# A two-helix interface on a response regulatory domain from Xanthocytophaga

The target is a response regulatory domain-containing protein from Xanthocytophaga. Domains of this family relay signals in bacteria, typically through phosphorylation of an aspartate. The binder is a minibinder of 64 residues. The structures here are models, and the verdicts on binding are likewise computed estimates of interface quality, with no experiment behind them.

Target sequence: MKYFVHNSFEVSSMSMNPLNTKLYTSFSNALVIDDDVVDSMITKIVLTKAGFANNVIVYNSIPAVIDYLGVVSSEEYPQSVFLDMDMSYQKGFDFLCFLENYPSFLKESCYLYVLSSSFTMMDTKRLYRFSRVCKFLQKPMTRQLVWKLMDSLES

Starting binder sequence: DEEREEVIDILEELLEFFLAEGTDESRKVARLIIKRFAKYGDPEALREFLDNNVDPEVLRAVFR

A model of the two together, with the target as the first chain:
Amino acid sequence: MKYFVHNSFEVSSMSMNPLNTKLYTSFSNALVIDDDVVDSMITKIVLTKAGFANNVIVYNSIPAVIDYLGVVSSEEYPQSVFLDMDMSYQKGFDFLCFLENYPSFLKESCYLYVLSSSFTMMDTKRLYRFSRVCKFLQKPMTRQLVWKLMDSLES
Amino acid sequence: DEEREEVIDILEELLEFFLAEGTDESRKVARLIIKRFAKYGDPEALREFLDNNVDPEVLRAVFR
């Protein structure tokens, strides 16, 4: 089942102030895969307010993302994808295996991040084999975490 | 601390937004936010926030 973030909710209506000078990956499109309505809203707000991405699209299923990436224009193509493992570890793992077997499916210029509220030692070992994953991030998302990502991209 | 406060502040604003909408769908989202708020916050802080910022009639409608 797909969940929709409420359409009338605008991130610009949040009162949260920037804690730092404006740092941005200018004109970045980001894609978030997470079926948790609350976590997906937090992630979208934080990515936007930290200046990481100008446009954030949330999908609540991997099949929906596969369909989207098959038809998206070059101009709308995401520069980053945030994959939640909490919705289903096995489906997330299978998607990472798919990307490993079909490396041209996701543009090489697109950064892939994996999110989880917790990573077990066994999960970490199994997931680190996927060289396509740029970084493993622990939820909840915060602007400080995102600013650290932006700093690493500038080098 | 500051990062925890950021998440709590986000949840507070989201909760106020969806409670003000007054639809059945927004009430479902509000219940999810309350549940997540309790996970990240102090239960007494959540109660105090609700008592100070949310009309009791609106809150009752959420849990109807």

## The site

The site combines three surfaces of the target. One is the loop near its start, with H6, S8, F9, M14, S15 and M16. The second is a helix that offers the acidic D36 and D39 beside the nonpolar V38, M41 and I42, with I45 further along. The third lies near the far end of the chain, where P140 and T142 lead into R143 and Q144.

The binder meets these surfaces with two helices. On helix 1, binder E3 and E6 reach T142 and R143, I10 and L14 cover nonpolar residues, E13 holds S15, and F17 and F18 lie against S8, F9, H6 and M41. On helix 2, binder R36 forms salt bridges with target D36 and D39, while Y40 rests on P140. Each design below is compared with the incumbent, the best design so far.

## Helix 1 along the loop and R143

The first design combines E3K, F18G and E21G. In the starting binder, E3 packs against T142 and Q144, F18 covers H6 and M41, and E21 only grazes S8. The design is predicted to be strongly deleterious, and the incumbent stays. The model finds no reliable placement, so new contacts cannot be read. Glycine has no side chain to replace the phenylalanine's nonpolar surface, which may contribute, but the three edits are not separated.

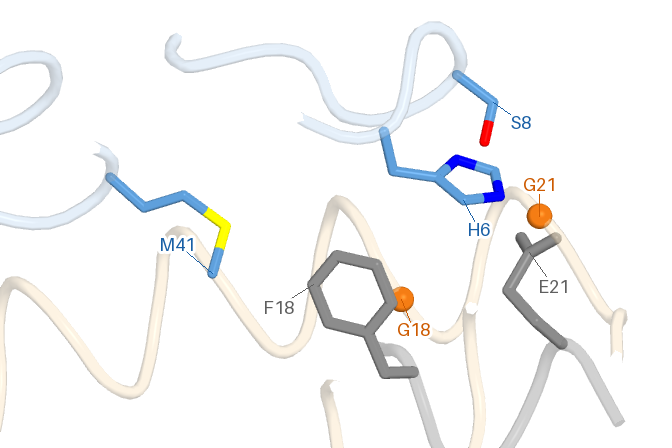
Close-up of F18G and E21G laid onto the earlier design's pose, with the old side chains gray, the new residues orange, and target residues H6, S8 and M41 blue. These views use one predicted model apiece and draw its polar contacts as dashes; a bond that most other predictions lack is treated as absent in the text.

The next design carries E6I and R36S. Binder E6 packs on M16, T142 and R143, and its side chain forms a salt bridge and a backbone hydrogen bond with R143. Binder R36 pairs with target D36 and D39 and packs on V38. Computed binding goes down by a large margin, so neither edit is kept. Again the placement is too uncertain to interpret. Both edits remove a charge that faces an opposite charge on the target, a likely reason for the drop, though the share of each is unknown.

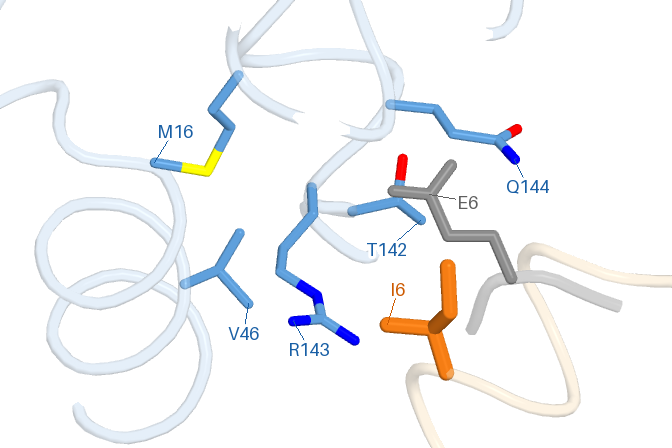
Close-up of E6I with target residues M16, V46, T142, R143 and Q144.

E3L and E13H come next. E3 lies on T142 and Q144; E13 packs on M14 and S15 and hydrogen-bonds to both the backbone and side chain of S15. This design is inferior by the score, and the incumbent is unchanged. L3 keeps T142 but loses Q144, while H13 keeps M14 and loses S15. E6 and I10 also give up contacts with M16, and I10 leaves M14. The lost hydrogen bonds at S15 may matter, but E3L changes at the same time.

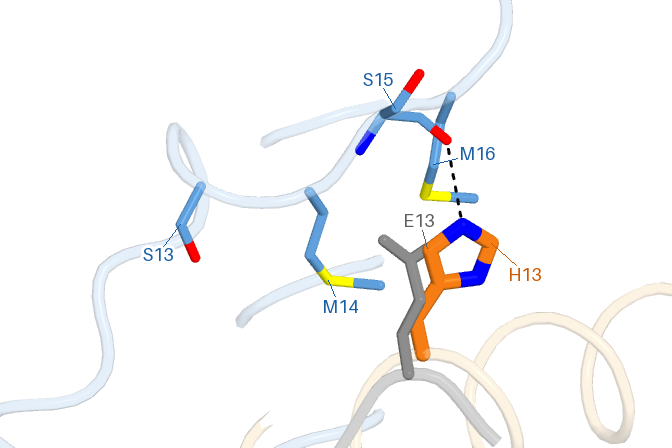
Close-up of E13H with target residues S13, M14, S15 and M16.

Another design joins E13N, F17P and I33W. E13 makes the S15 contacts just described, F17 packs on S8 and F9, and I33 on helix 2 lightly touches V38. The combination is predicted to impair binding severely and is dropped. No trustworthy pose emerges. Proline fits poorly inside a helix, so F17P is a plausible source of trouble, but the design does not isolate it.

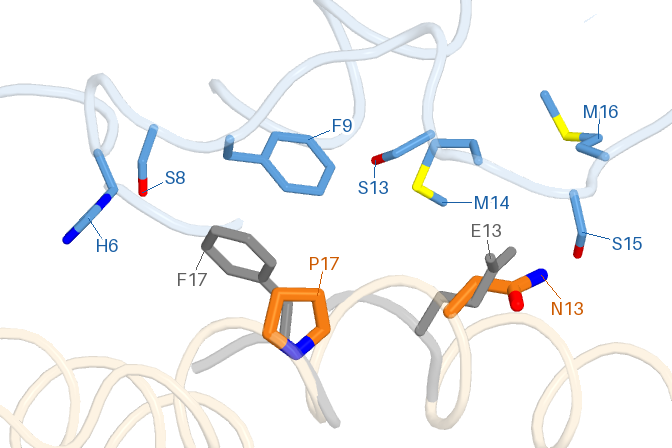
Close-up of E13N and F17P laid onto the earlier design's pose, with target residues H6, S8, F9, S13, M14, S15 and M16.

F18H and I33V are then tried together. F18 covers H6 and M41; I33 has only its light touch on V38. The result is expected to be a much weaker binder, and the incumbent remains. H18 still packs on M41 but no longer on H6, and V33 touches V38 much as before. Y40 gains D39, while E6 loses M16 and I10 loses M14 and M16. Histidine is more polar than phenylalanine and may suit this nonpolar contact less well.

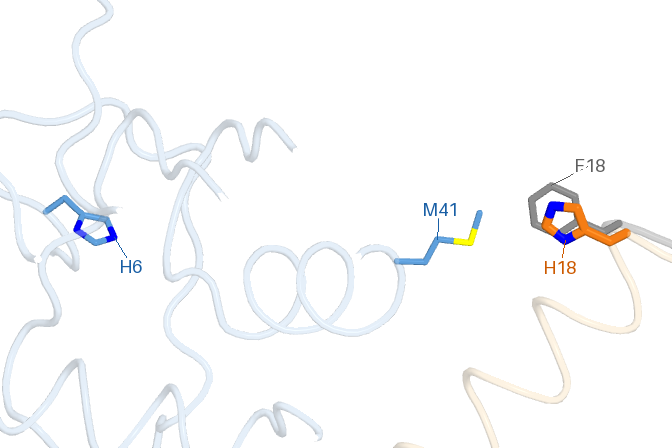
Close-up of F18H with target residues H6 and M41.

## The acidic pair D36 and D39, and R143

The following design has D1S and R36K. D1 has no steady contact with the target, whereas binder R36 holds target D36 and D39 through salt bridges and packs on V38. The design is predicted to improve binding, and both edits are carried forward. K36 keeps every one of those contacts, as its positive charge would allow. I33 now packs on V38, K39 hydrogen-bonds to S117 and Y40 reaches D39, while I10 loses M14. These gains may help, but they cannot be assigned to either edit.

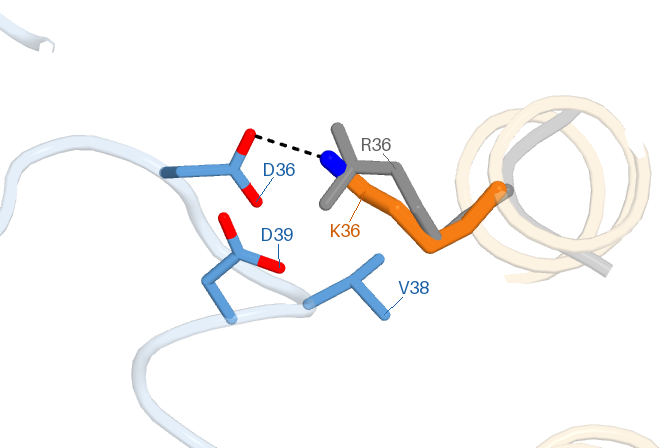
Close-up of R36K with target residues D36, V38 and D39.

On this new incumbent, V7I, E13D and K36R are combined. V7 packs on P140, E13 holds S15 and touches M14, and K36 pairs with the two aspartates. Computed binding goes down, and the edits are not kept. I7 still covers P140 and R36 keeps both salt bridges, but D13 retains only M14. L14 gains M14 and V29 gains V37; I10 loses M16, F18 loses H6 and I33 loses V38. Aspartate has the same charge as glutamate but a shorter side chain, which may explain the missing S15 contacts.

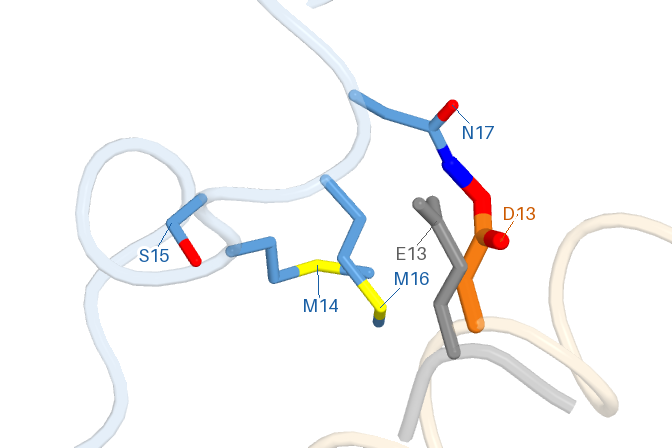
Close-up of E13D with target residues M14, S15, M16 and N17.

E6N and K36F return to the two charged positions. E6 has its salt bridge and backbone hydrogen bond with R143, and K36 has its salt bridges with target D36 and D39. The design is predicted to be highly deleterious, leaving the incumbent in place. The model gives no dependable pose. Asparagine and phenylalanine are both uncharged, so neither can restore the lost salt bridge, a likely but unseparated cause.

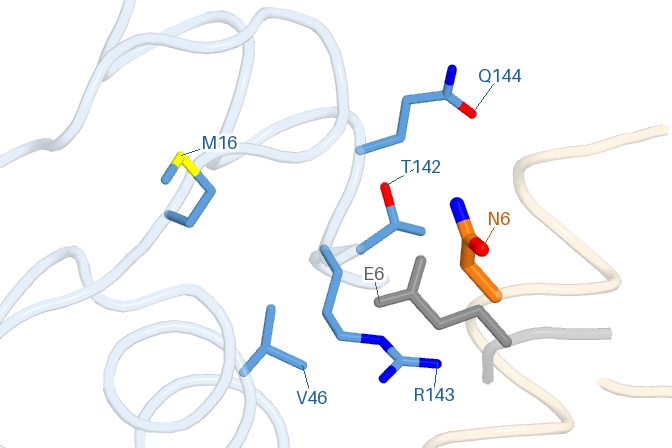
Close-up of E6N with target residues M16, V46, T142, R143 and Q144.

## The loop from H6 to M16

Next come F17Y, V29I and I34A. F17 packs on S8 and F9, V29 packs on H6, and I34 has no steady contact. This design is superior by the score, and all three edits enter the incumbent. The side chain of Y17 hydrogen-bonds to the backbone of S8 while packing on F9 and S13, and I29 reaches V37 as well as H6. Tyrosine adds a polar group to an aromatic ring, which may suit this mixed surface, though V29I and I34A come with it.

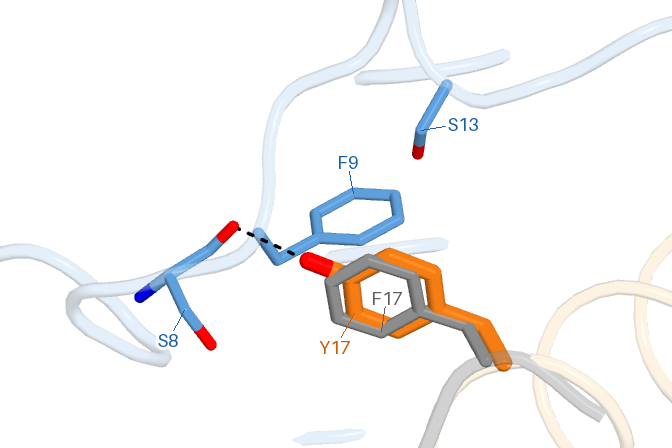
Close-up of F17Y with target residues S8, F9 and S13.

E13D appears again, now with E16V and V58A. E13 packs on M14 and S15 and hydrogen-bonds to S15, while E16 and V58 make no steady contact. The design is expected to be a weaker binder and is set aside. D13 keeps M14 but not S15. L11 gains I42 and L14 gains M14, but I10 loses M16, Y17 loses its hydrogen bond to S8 and F18 loses H6. The shorter acid again fits the loss at S15, without proving that it drives the result.

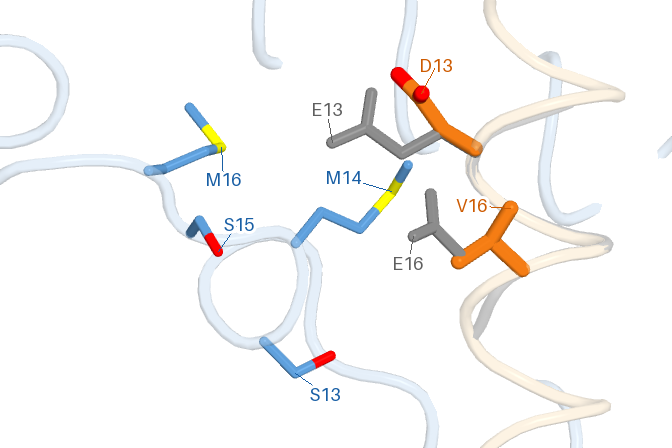
Close-up of E13D and E16V with target residues S13, M14, S15 and M16.

L14I, E25D and I29R follow. L14 packs on F9, M41 and I45, E25 packs on H6, and I29 packs on H6 and V37. Together they are predicted to impair binding greatly, so the incumbent holds. I14 only brushes M41 and I45, and D25 and R29 lose steady contact altogether. I10 also loses M16, and E13 loses M14 and one of its hydrogen bonds, the one to the backbone of S15. Placing a charged arginine where isoleucine met V37 is one plausible cost among several.

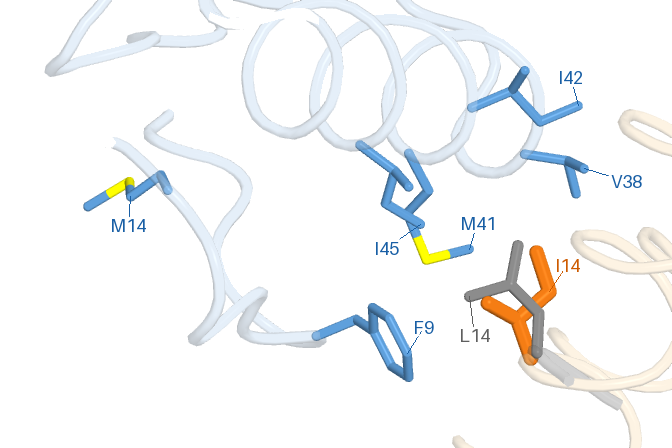
Close-up of L14I with target residues F9, M14, V38, M41, I42 and I45.

Another set is Y17F, F18I and L32I. Y17 bonds to S8 and packs on F9 and S13, F18 packs on H6, F9 and M41, and L32 lightly touches V38. Computed binding falls steeply; nothing is carried forward. The whole pose shifts, leaving F17 near target Y3 and F4 and I18 without a steady contact, although I32 now packs on V38. E6 loses T142, I10 loses M16 and E13 loses M14. Losing the tyrosine's polar group and an aromatic ring may both contribute.

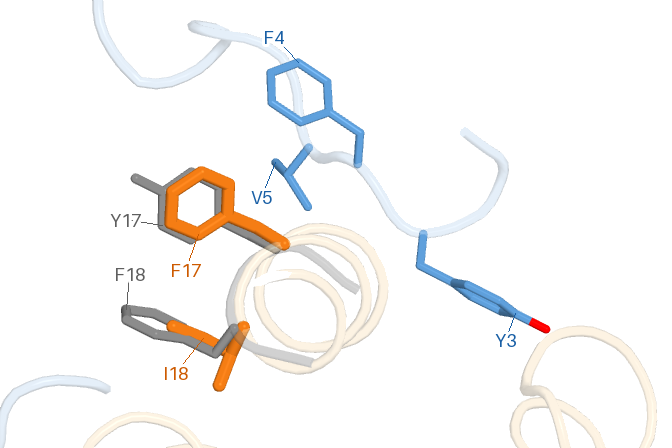
Close-up of Y17F and F18I, with the old binder laid onto the new pose and target residues Y3, F4 and V5.

V7I, D9R and E13D are then combined. V7 packs on P140, D9 has no steady contact, and E13 holds S15 and M14. The design is predicted to be neutral, and the incumbent stays. I7 covers P140 and T142, and D13 keeps only M14. R9 sits near target R143, a pairing of like charges that would be expected to repel. L14 gains M14, but I10 loses M16, Y17 loses its bond to S8 and F18 loses H6. The contacts do not explain why the balance comes out even.

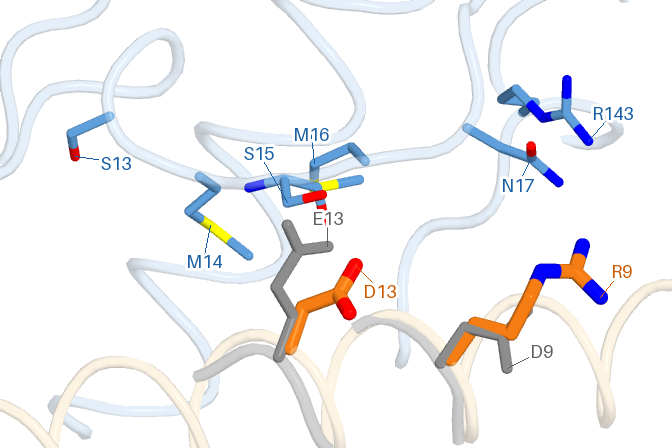
Close-up of E13D and D9R with target residues S13, M14, S15, M16, N17 and R143.

## Helix 2 over V38 and P140, with S15 revisited

I33V and F37Y both lie on helix 2. I33 packs on V38, while F37 has no steady contact. The pair makes no clear difference to predicted binding, so neither edit is adopted. V33 still packs on V38 and Y37 remains without contact. L11 gains I42 and K36 packs on D39, but Y17 loses its bond to S8, and F18 and I29 both lose H6. Valine is smaller than isoleucine yet still nonpolar, which may be enough here.

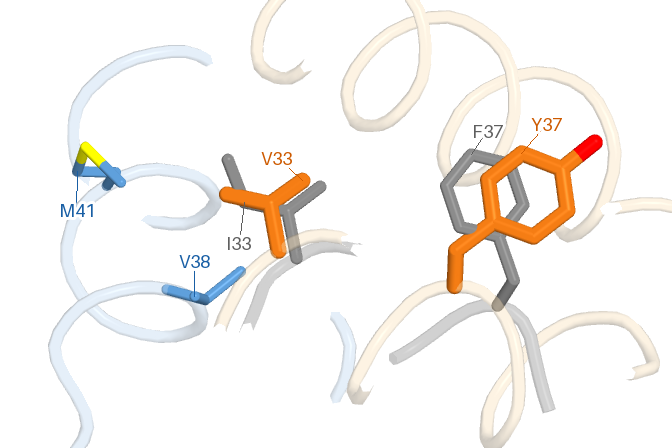
Close-up of I33V and F37Y with target residues V38 and M41.

The next combination is L11M, E25P and Y40F. L11 skims V38 and I42, E25 packs on H6, and Y40 hydrogen-bonds to D39 while packing on D39, K139 and P140. This design is inferior by the score and is not kept. M11 only skims I42, P25 has no steady contact, and F40 keeps just P140. K36 gains packing on D39, but Y17 loses its bond to S8, and F18 and I29 lose H6. Phenylalanine cannot make tyrosine's side-chain hydrogen bond, a likely part of the loss alongside E25P.

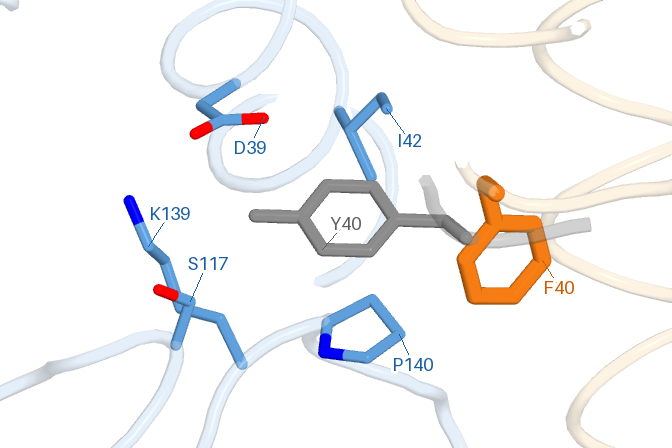
Close-up of Y40F with target residues D39, I42, S117, K139 and P140.

E13D is paired with A45G. E13 has its hydrogen bonds to S15 and its packing on M14; A45, on helix 3, has no steady contact. The pair is predicted to be deleterious, and the incumbent is retained. D13 packs on M14 and M16 but loses S15. Y17 again loses its bond to S8, and F18 and I29 lose H6. The shorter side chain may explain the missing hydrogen bonds, but glycine can also loosen a helix.

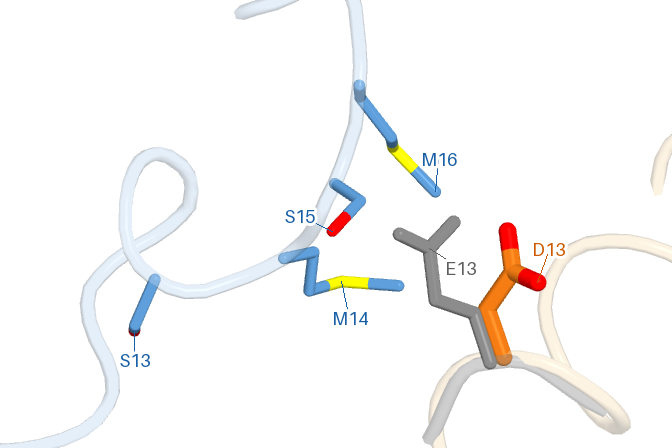
Close-up of E13D with target residues S13, M14, S15 and M16.

E13D then appears with A61K. E13 contacts M14 and S15 as before, and A61, on helix 4, has no steady contact. Predicted binding is about level with the incumbent, which stays. D13 now has no steady contact at all, and K61 gains none. I10 loses M16, while F18 and I29 lose H6. These losses would suggest a weaker interface, so the contacts leave the neutral result unexplained.

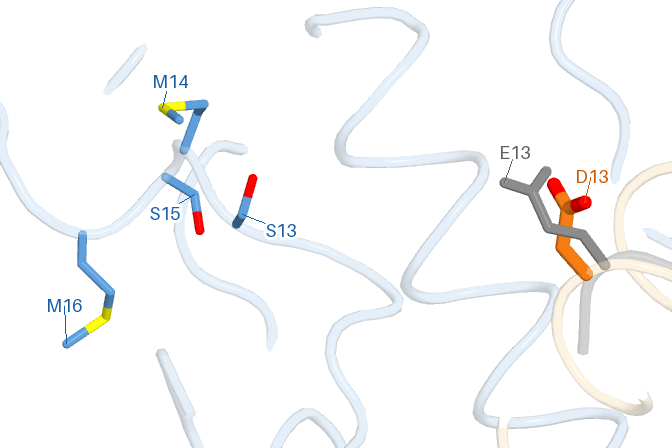
Close-up of E13D with target residues S13, M14, S15 and M16.

K39F and Y40M alter the end of helix 2. K39 lightly touches D86 and S117, and Y40 bonds to D39 and packs on D39, K139 and P140. The design is expected to be a weaker binder, and both edits are dropped. F39 has no steady contact and M40 keeps only P140. L11 gains I42 and I29 gains V5, but I29 and F18 lose H6 and Y17 loses its bond to S8. Methionine cannot replace tyrosine's hydrogen bond to D39, which may account for some of the decline.

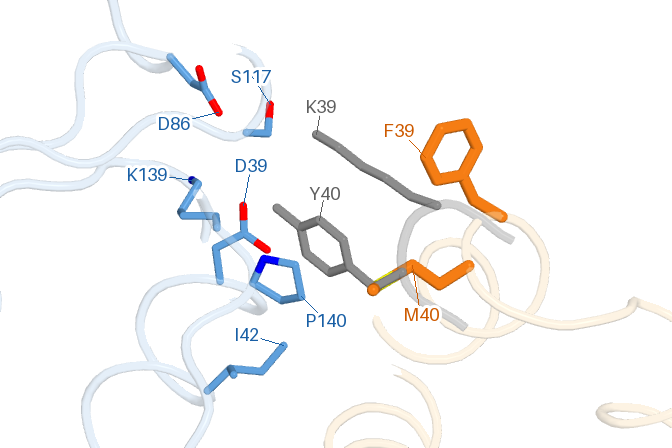
Close-up of Y40M and K39F with target residues D39, I42, D86, S117, K139 and P140.

## Helix 1 across R143, I42 and M14

E6Y, L11F and E13I change three positions on helix 1. E6 makes its salt bridge and backbone hydrogen bond with R143, L11 lightly touches V38 and I42, and E13 holds S15 and M14. Computed binding drops by a wide margin, and the incumbent is unchanged. Y6 packs on M16, L19 and R143, F11 on I42, and I13 on M14 and M16. E3 gains a salt bridge with R143 and F18 gains V5, but V7 loses P140 and Y17 loses both S8 and S13. Y6 and I13 lack the acidic groups they replace, a plausible reason that added packing does not compensate.

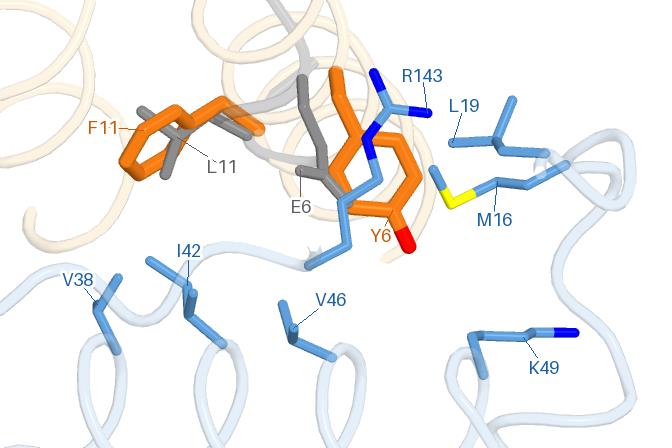
Close-up of E6Y and L11F with target residues M16, L19, V38, I42, V46, K49 and R143.

## The final design

The incumbent at this point is the best design overall. It carries D1S, F17Y, V29I, I34A and R36K, and is predicted to be a far stronger binder than the start, with a confidently modelled interface.

Final binder sequence: SEEREEVIDILEELLEYFLAEGTDESRKIARLIAKKFAKYGDPEALREFLDNNVDPEVLRAVFR

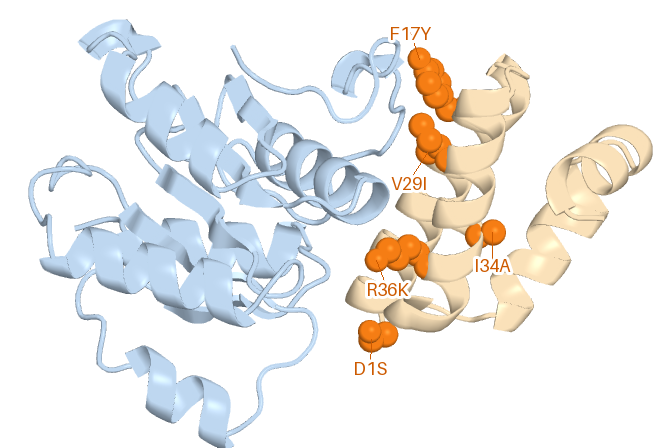
The whole final complex, with the target pale blue, the binder pale orange, and the side chains that differ from the start shown as orange spheres.

## What this target wants from a binder

The predictions favor charge matched to charge. Position 6 faces R143 and favors glutamate: isoleucine, asparagine and tyrosine all appear in much weaker designs, though always beside other edits. Position 36 faces target D36 and D39 and favors a positive charge. Lysine and arginine both keep the salt bridges, while serine and phenylalanine occur only in designs with large predicted losses.

Position 17 favors an aromatic side chain, with tyrosine adding a hydrogen bond to S8. Position 18 favors phenylalanine over glycine, histidine or isoleucine, although none of these was tested alone. Position 14 appears to favor leucine against F9, M41 and I45, on the evidence of one mixed design. Position 40 favors tyrosine, which combines packing on P140 with a hydrogen bond to D39; phenylalanine and methionine keep only the packing.

Other positions seem more tolerant. Glutamate at 13 is the safest choice for S15, yet aspartate ranges from neutral to worse depending on its companions. Small nonpolar changes at 7 and 33 can be neutral. Lost contacts with H6 occur in neutral designs as well as weaker ones, so they are a poor guide by themselves.

The predictions therefore advise against removing the charges at 6 and 36, replacing the aromatic residues at 17 and 18 with small or aliphatic ones, or placing proline within the helices. They also suggest that extra nonpolar packing is a poor exchange for a well-placed salt bridge or hydrogen bond.